The starting design was an antibody Fv directed at a helix-turn-helix transcriptional regulator from Weissella confusa.

Target sequence: MGLRELRKARRLTQRQVADRLGIPQNTLSRYESGKRNAVDFAHVYKLSKFYNVAPGEINPKYSDLEGK

Starting design: VH: QVQLQESGPGLVKPSETLSLTCTVSGGSVSSDDYLWGWIRQPPGKGLEWIGSIIGGEFTLYNPSLKSRVTISVDTSKNQFSLKMNSMTAADTAVYYCARITEVIAYGLGGIPSKSIDYWGQGTLVTVSS VL: QSALTQPPSVSGAPGQRVAISCTGSSAFIGSPFIAHWYQQLPRTAPKLLIYGNTNRPSGVPDRFSGSQSGTSASLVITGLQPEDEADYFCQSYNLDTQAVVFGTGTKVTVL

Folding the sequences together gives this model.
């Protein structure tokens, strides 16, 4: 499930998520559209925690982070 | 004001494990807004990043050290720690704990960077028999 | 992976201007070059001097300034003072590897 679908399932705007996580809204928009991979370690952590999904679902590069 | 203070032994025997603790005051190690890290400096030489932790859970290590390093958090004591296995003379250095913060580059599409806004005083660790 | 390149030393008389370069690898892929600078006085911990190429934290005198172009950054000290004699390190962040990468360091000597 993509980042946009995760956000829309919670009925949140990009601005609401960006403001809560301290991620620039244009950066979040690029993550969701696929124009930029979510590669920043802190951003992957925040998105993973906020959406309650494994870090590898945010970015496959982090599939083995925390192993699980 | 955030303050960081390293503690641990100043002398470690070759092949043994270094264990250092950083006590944080004026802030919380469990904050999602910062990474907490370790940096070392051999006497008279440059600085080397060892690794970082965020949220008490996610760790990222310098690839050259990753096989020997563990960083962890104790939220009840507001501390984070470094363990480094298989110490050698080349590991003799001043070890600093650090708070690492995000810096966003204006006009560059929100590209993130990281700087160290608070450093501990440093503790010399000597590896000697 | 590679350290950022700095001159080993620079010197100047009191009141003069010195500049310290910090050059990244041409293989800084996926990010613009963003440099941060630290002052390390003798036998002390480093202290953040400049972040995000150009920003001074509170308490840093305005005689310290930073700039960036391409894969290179510069720290300039104007009105050089005896207390500016220290080691200066640049630092960058490789977004692809998530590595914190330090420069080789520059000793500033006040003549």
């Amino acid at each position: 499930m993509g980042l946009r679908e995760l956000r829309k399932a919670r009925r949140l705007t990009q601005r609401q998520v960006a403001d809560r996580l301290g991620i620039p809204q244009n950066t979040l928009s690029r993550y969701e559209s696929g124009k930029r991979n979510a590669v920043d370690f802190a951003h992957v952590y925040k998105l993973s925690k906020f959406y309650n999904v494994a870090p590898g679902e945010i970015n496959p590069k982090y599939s083995d982070l925390e192993g699980k | 004001q955030v303050q960081l203070q390293e503690s641990g032994p100043g002398l470690v025997k070759p092949s043994e494990t270094l264990s250092l603790t950083c006590t944080v005051s004026g802030g919380s190690v469990s904050s999602d807004d910062y990474l907490w890290g370790w940096i070392r400096q051999p006497p008279g030489k440059g600085l080397e990043w060892i690794g970082s932790i965020i949220g008490g859970e996610f760790t990222l290590y310098n690839p050259s050290l990753k096989s020997r390093v563990t960083i962890s958090v104790d939220t009840s004591k507001n501390q984070f720690s470094l363990k480094m296995n298989s110490m050698t003379a080349a590991d003799t250095a001043v070890y600093y704990c650090a708070r690492i913060t995000e810096v966003i580059a204006y006009g560059l599409g929100g590209i993130p960077s990281k700087s160290i806004d608070y450093w501990g005083q440093g503790t010399l660790v000597t590896v000697s028999s | 992976q590679s350290a950022l390149t700095q001159p080993p030393s620079v010197s100047g008389a009191p009141g003069q201007r010195v500049a310290i370069s910090c050059t990244g690898s041409s293989a800084f892929i996926g990010s613009p070059f963003i440099a941060h600078w630290y002052q390390q006085l003798p036998r002390t911990a480093p202290k953040l001097l400049i972040y995000g190429n150009t920003n001074r934290p509170s308490g840093v005198p305005d005689r310290f300034s930073g700039s960036q172009s391409g894969t290179s950054a510069s720290l300039v000290i104007t009105g050089l003072q005896p207390e500016d004699e220290a080691d200066y390190f640049c630092q960058s962040y490789n977004l692809d590897t998530q590595a914190v990468v330090f420069g080789t360091g520059t000793k500033v000597t006040v003549l």

All structures and outcomes here were predicted by computation, not measured. Binder residues carry H: (heavy chain) or L: (light chain), target residues have no prefix, and numbering is sequential along each chain.

In the starting model, CDR-H2 lay on a hydrophobic patch around Phe41, Ala42 and Tyr45. CDR-H3 reached from Pro24 and Thr27 to Asp40 and His43, while CDR-L3 met Val39, Asp40, Phe41 and Lys61. Each step below was compared with the working design, the best one so far.

## Step 1: CDR-H2 and CDR-L3

H:I54V shortened a side chain resting on Phe41, Ala42 and Tyr45, H:G55A added a methyl near Tyr45, and L:L95M replaced a leucine against Val39 and Asp40. Versus the starting design, predicted binding was far weaker. No reliable pose emerged to single out a cause, and the replacements were dropped.

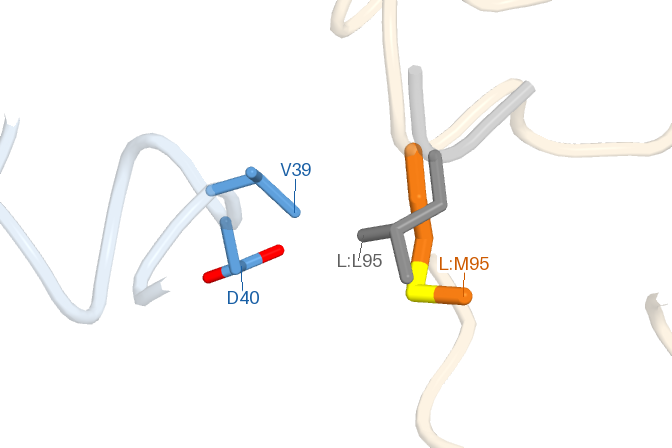
L:L95M overlaid on the earlier pose near Val39 and Asp40, with the old side chain gray, the new one orange and target residues blue. Here and below, any dashes link polar atoms that lie close in one sampled model; the text counts only contacts that most of the models share.

## Step 2: CDR-H2 and CDR-H3

H:F58R, H:L60F and H:G109L came together. The phenylalanine had touched Phe41, Tyr45, Pro55 and Leu65, the leucine Phe41, and the glycine backbone Thr27 and Arg36. When assessed, the variant was predicted to underperform the working design badly. Its placement was uncertain; burying arginine among hydrophobic groups was one possible cost.

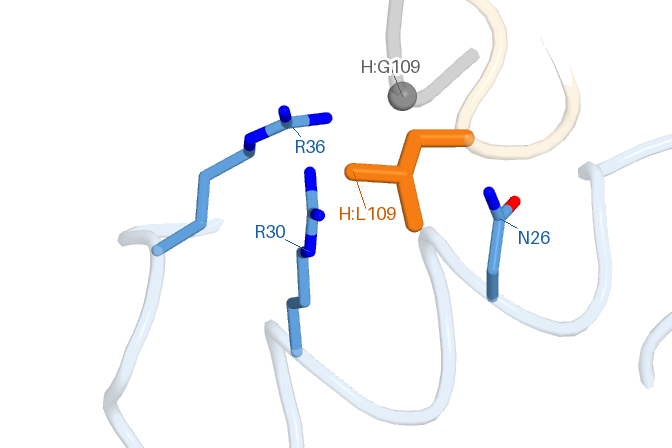
H:G109L overlaid on the earlier pose near Asn26, Arg30 and Arg36.

## Step 3: A shorter amide

L:Q98N shortened a glutamine that lay against Asp40 and Phe41 and hydrogen-bonded to the Val39 and Phe41 backbone. Under this replacement, modelled binding was better, and it was kept. L:Asn98 held on to Phe41 and exchanged the Val39 bond for one to Tyr62, suggesting that the shorter reach suited this site.

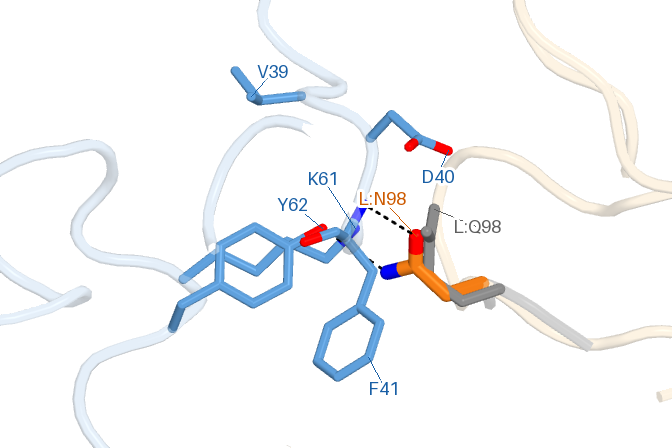
L:Q98N among Val39, Phe41 and Tyr62.

## Step 4: Two tryptophans and an amide

H:E57Q neutralized a glutamate that touched Tyr45 and paired with Lys49. H:P112W replaced a proline on Asp40 and His43, and L:D96W an aspartate whose backbone bonded to Lys61. The trio seemed to leave predicted affinity lower and was discarded. Both tryptophans added contacts, but losing the glutamate's salt bridge and two backbone bonds to Arg36 may have outweighed them.

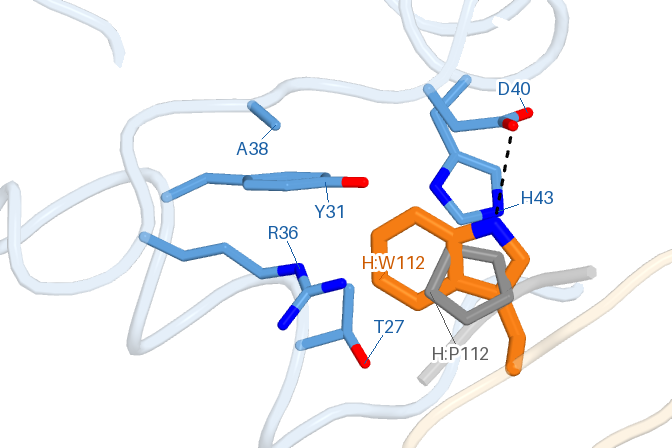
H:P112W with Thr27, Tyr31, Arg36, Asp40 and His43.

## Step 5: A CDR-H3 glycine

H:G110L replaced a glycine whose backbone bonded to Thr27 and Arg36. Against the target, this form was computed to perform worse than the working design. The leucine touched Asn26 and kept the Arg36 bond but lost Thr27. The loop probably preferred glycine's small size and flexibility, and glycine stayed.

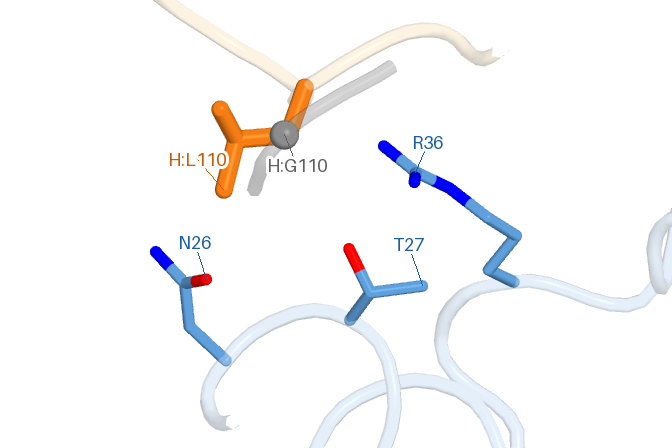
H:G110L beside Asn26, Thr27 and Arg36.

## Step 6: Across the heavy-chain loops

H:D32T altered a contact with Tyr45, H:I54L one with Phe41, Ala42 and Tyr45, and H:G110A the glycine bonded to Thr27 and Arg36. Compared with the working design, expected binding was weaker, so none was kept. All three residues retained their partners, leaving the decline without a clear explanation.

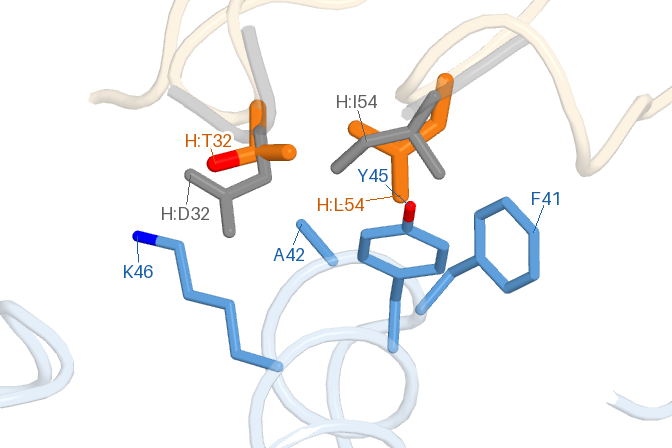
H:I54L and H:D32T near Phe41, Ala42 and Tyr45.

## Step 7: A larger aromatic ring

L:Y93W replaced a tyrosine hydrogen-bonded to Asp40. With this replacement, predicted binding was worse, and tyrosine stayed. Tryptophan only grazed Asp40, and the salt bridge from H:Glu57 to Lys49 also disappeared. Beyond removing a hydroxyl, the bulkier ring may have shifted the wider interface.

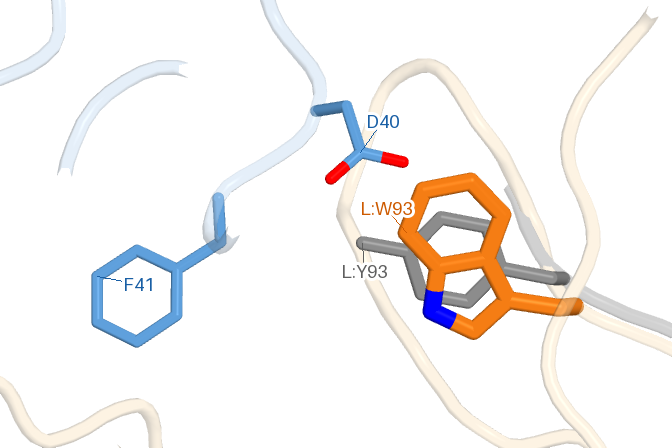
L:Y93W beside Asp40 and Phe41.

## Step 8: Three changes of charge

H:D32S changed the aspartate on Tyr45, H:E102R reversed a charge near Asp40 that bonded to His43, and L:G30D altered a residue without steady contacts. Together they appeared to leave computed affinity far lower and were dropped. No dependable pose showed why. Arginine might have complemented Asp40, but its own effect was not isolated.

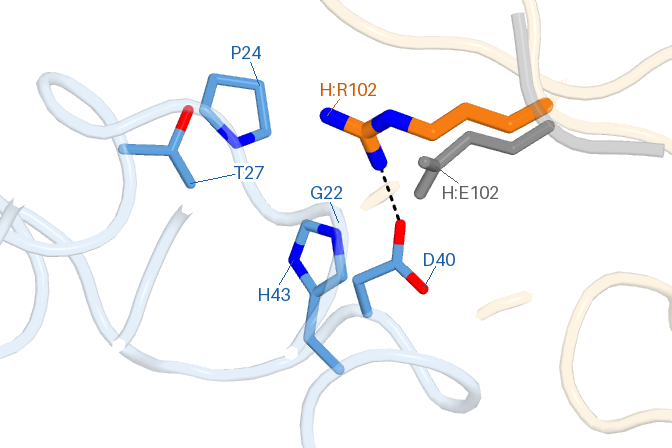
H:E102R with Pro24, Thr27, Asp40 and His43.

## Step 9: CDR-H1 and CDR-H3

H:D32S returned at the Tyr45 contact, joined by H:Y106E, at a position with no steady partner, and H:I111Y, where isoleucine had brushed Arg36. Against the target, this form was predicted to perform better, and it became the working design.

Serine still touched Tyr45, and H:Glu106 found no partner. H:Tyr111 lay against Arg30, while the H:Gly109 backbone switched from Arg36 to Arg30. Aromatic rings pack well against arginine, which may have helped, though no single replacement could be credited.

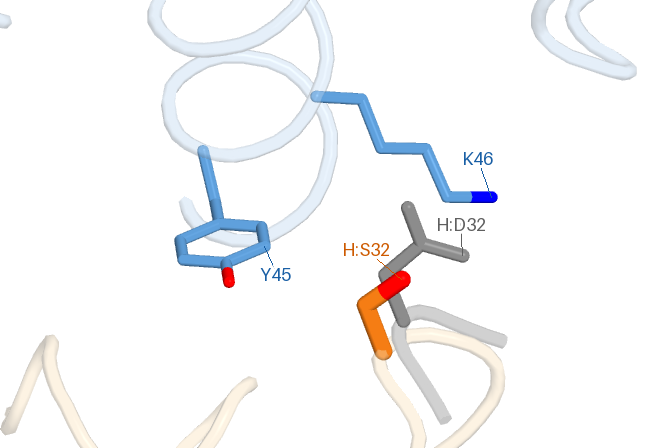
H:D32S near Tyr45 and Lys46.

## Step 10: The base of CDR-H3 and CDR-L3

H:K114S removed a lysine paired with Asp40, H:I116F changed a residue lacking steady contact, and L:T97S one that skimmed Lys61. Versus the working design, modelled binding was far weaker, and the set was rejected. The pose was unresolved, but losing the salt bridge was a plausible cause.

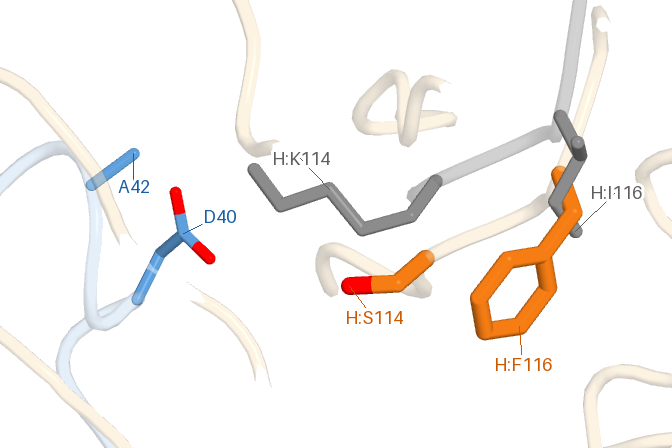
H:K114S and H:I116F with Asp40 and Ala42.

## Step 11: Size and charge

H:G55L added bulk near Tyr45, H:E102N replaced the glutamate bonded to His43, and H:Y111E the ring on Arg30. On assessment, the variant was predicted to fall far short of the working design and was set aside. Without a trustworthy pose, the contacts offered no explanation.

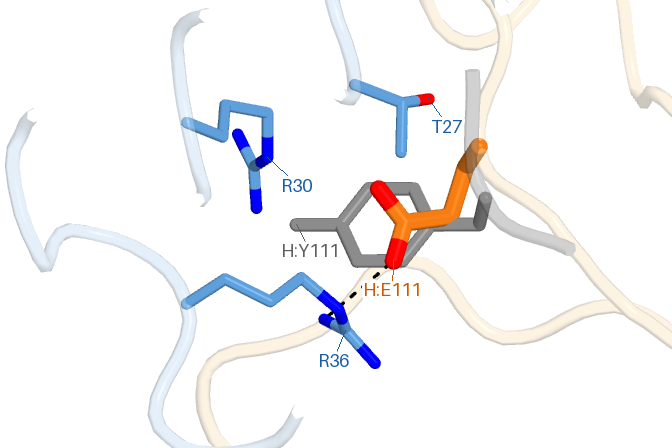
H:Y111E with Thr27, Arg30 and Arg36.

## Step 12: An acid near two arginines

H:Y111D alone replaced the tyrosine on Arg30. Under this replacement, expected binding was essentially unaffected, so tyrosine remained. Aspartate formed salt bridges with Arg30 and Arg36. These may have just repaid the lost ring packing and the cost of stripping water from charged groups.

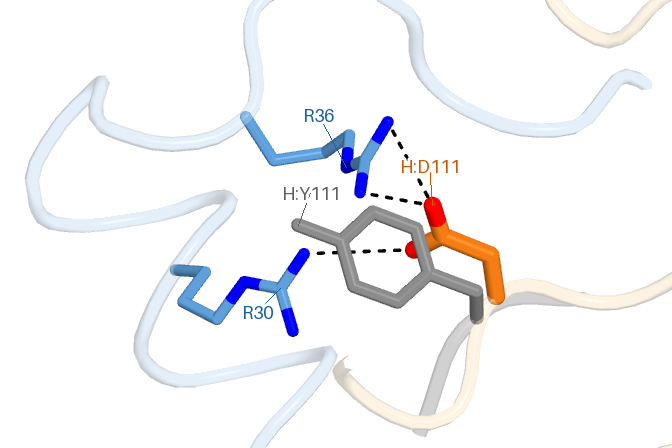
H:Y111D with Arg30 and Arg36.

## Step 13: Moving a proline

H:Y111P and H:P112R replaced the tyrosine on Arg30 and the proline on Asp40 and His43, while L:S31G removed a faint contact with Arg36. They seemed to leave modelled affinity lower and were not kept. H:Pro111 and L:Gly31 had no steady partners, and H:Arg112 met Pro24. Backbone bonds to Thr27 and Arg30 vanished, suggesting that the relocated proline reshaped the loop.

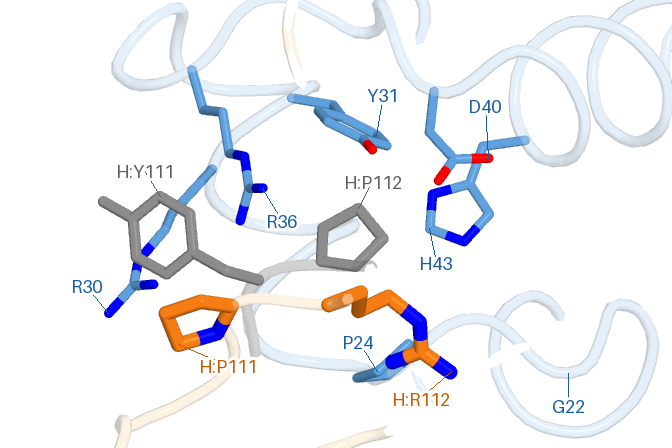
H:P112R and H:Y111P with Pro24, Arg30, Asp40 and His43.

## Step 14: Two glycines and a lysine

H:G109T and H:G110L replaced glycines bonded to Arg30 and Thr27 respectively, and H:K114N replaced the lysine paired with Asp40. Against the target, this form was predicted to perform far worse than the working design and was dropped. The binder sat differently, with H:Leu110 on Phe41, Tyr62, Leu65 and Glu66 and the other two residues disengaged. The original pose had probably lost too many anchors.

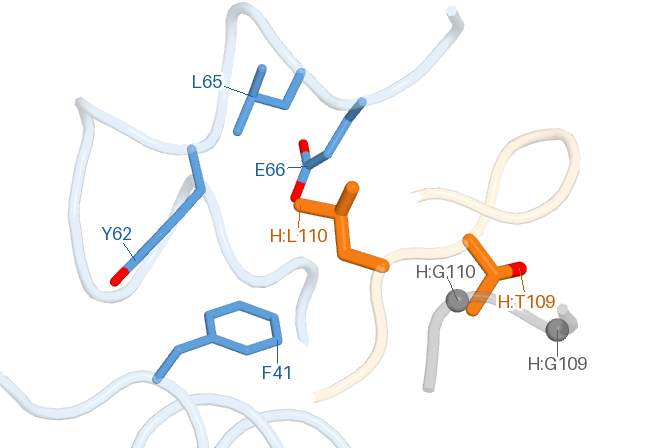
H:G110L and H:G109T with Phe41, Tyr62, Leu65 and Glu66, the old binder overlaid on the new pose.

## Step 15: CDR-H3 and CDR-L3

H:E102I replaced the glutamate that bonded to His43 and sat near Asp40. It came with L:T97S, at the faint Lys61 contact, and L:V100F, at a position with no steady partner. When assessed, the variant was predicted to outperform the working design, and all three were kept.

H:Ile102 nestled against Ala42 and His43, and H:Asp33 gained a salt bridge to Lys46. Trading charge repulsion for nonpolar packing was a likely benefit. Neither new light-chain residue steadily touched the target, but either could have acted indirectly.

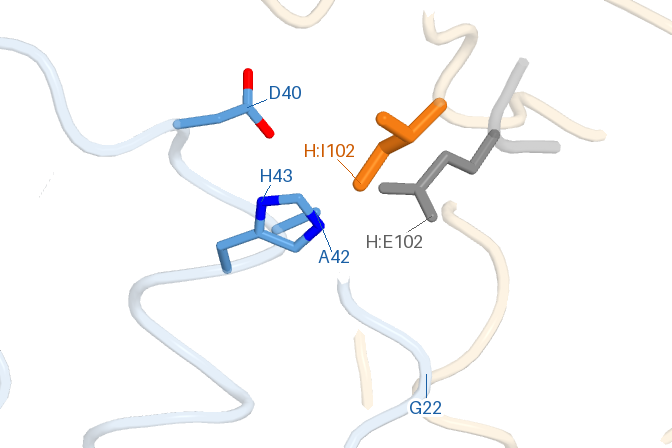
H:E102I with Asp40, Ala42 and His43.

## The resulting design

The best design overall: VH: QVQLQESGPGLVKPSETLSLTCTVSGGSVSSSDYLWGWIRQPPGKGLEWIGSIIGGEFTLYNPSLKSRVTISVDTSKNQFSLKMNSMTAADTAVYYCARITIVIAEGLGGYPSKSIDYWGQGTLVTVSS VL: QSALTQPPSVSGAPGQRVAISCTGSSAFIGSPFIAHWYQQLPRTAPKLLIYGNTNRPSGVPDRFSGSQSGTSASLVITGLQPEDEADYFCQSYNLDSNAFVFGTGTKVTVL

It carried H:D32S, H:E102I, H:Y106E, H:I111Y, L:T97S, L:Q98N and L:V100F. Its predicted binding was far better than at the start, with moderate confidence in the modelled interface.

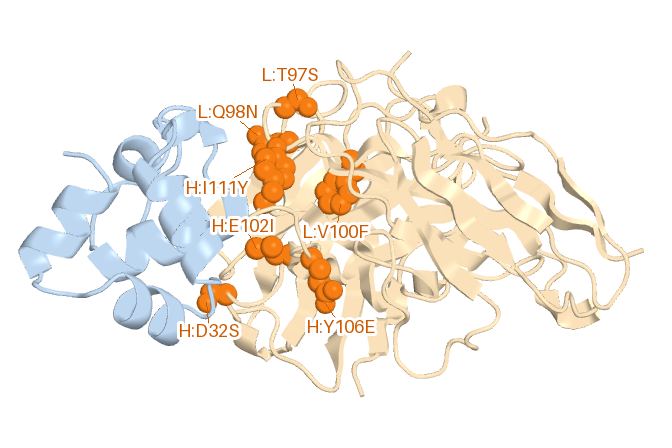
The final complex, with the target pale blue, the binder pale orange and changed side chains as orange spheres.

## What the predictions favored

The target's Phe41, Ala42 and Tyr45 patch was covered by hydrophobic side chains: H:Leu35, H:Ile54, H:Phe58 and H:Leu60. At its edge, acidic H:Asp33 and H:Glu57 met Lys46 and Lys49. Around Asp40, the favored arrangement was positive H:Lys114, compact H:Pro112 and nonpolar H:Ile102. Glycines at H:109 and H:110 offered backbone bonds to Arg30 and Thr27, while H:111 accepted tyrosine or aspartate about equally. The short amide of L:Asn98 was the only gain traced to a single replacement.

The predictions disfavored leucine at H:110 and tryptophan at L:93, although the L:Tyr93 bond to Asp40 was itself absent from the best design. Combined replacements argued, less conclusively, against removing H:Lys114, replacing H:Pro112, or reshaping or charging the hydrophobic face of CDR-H2.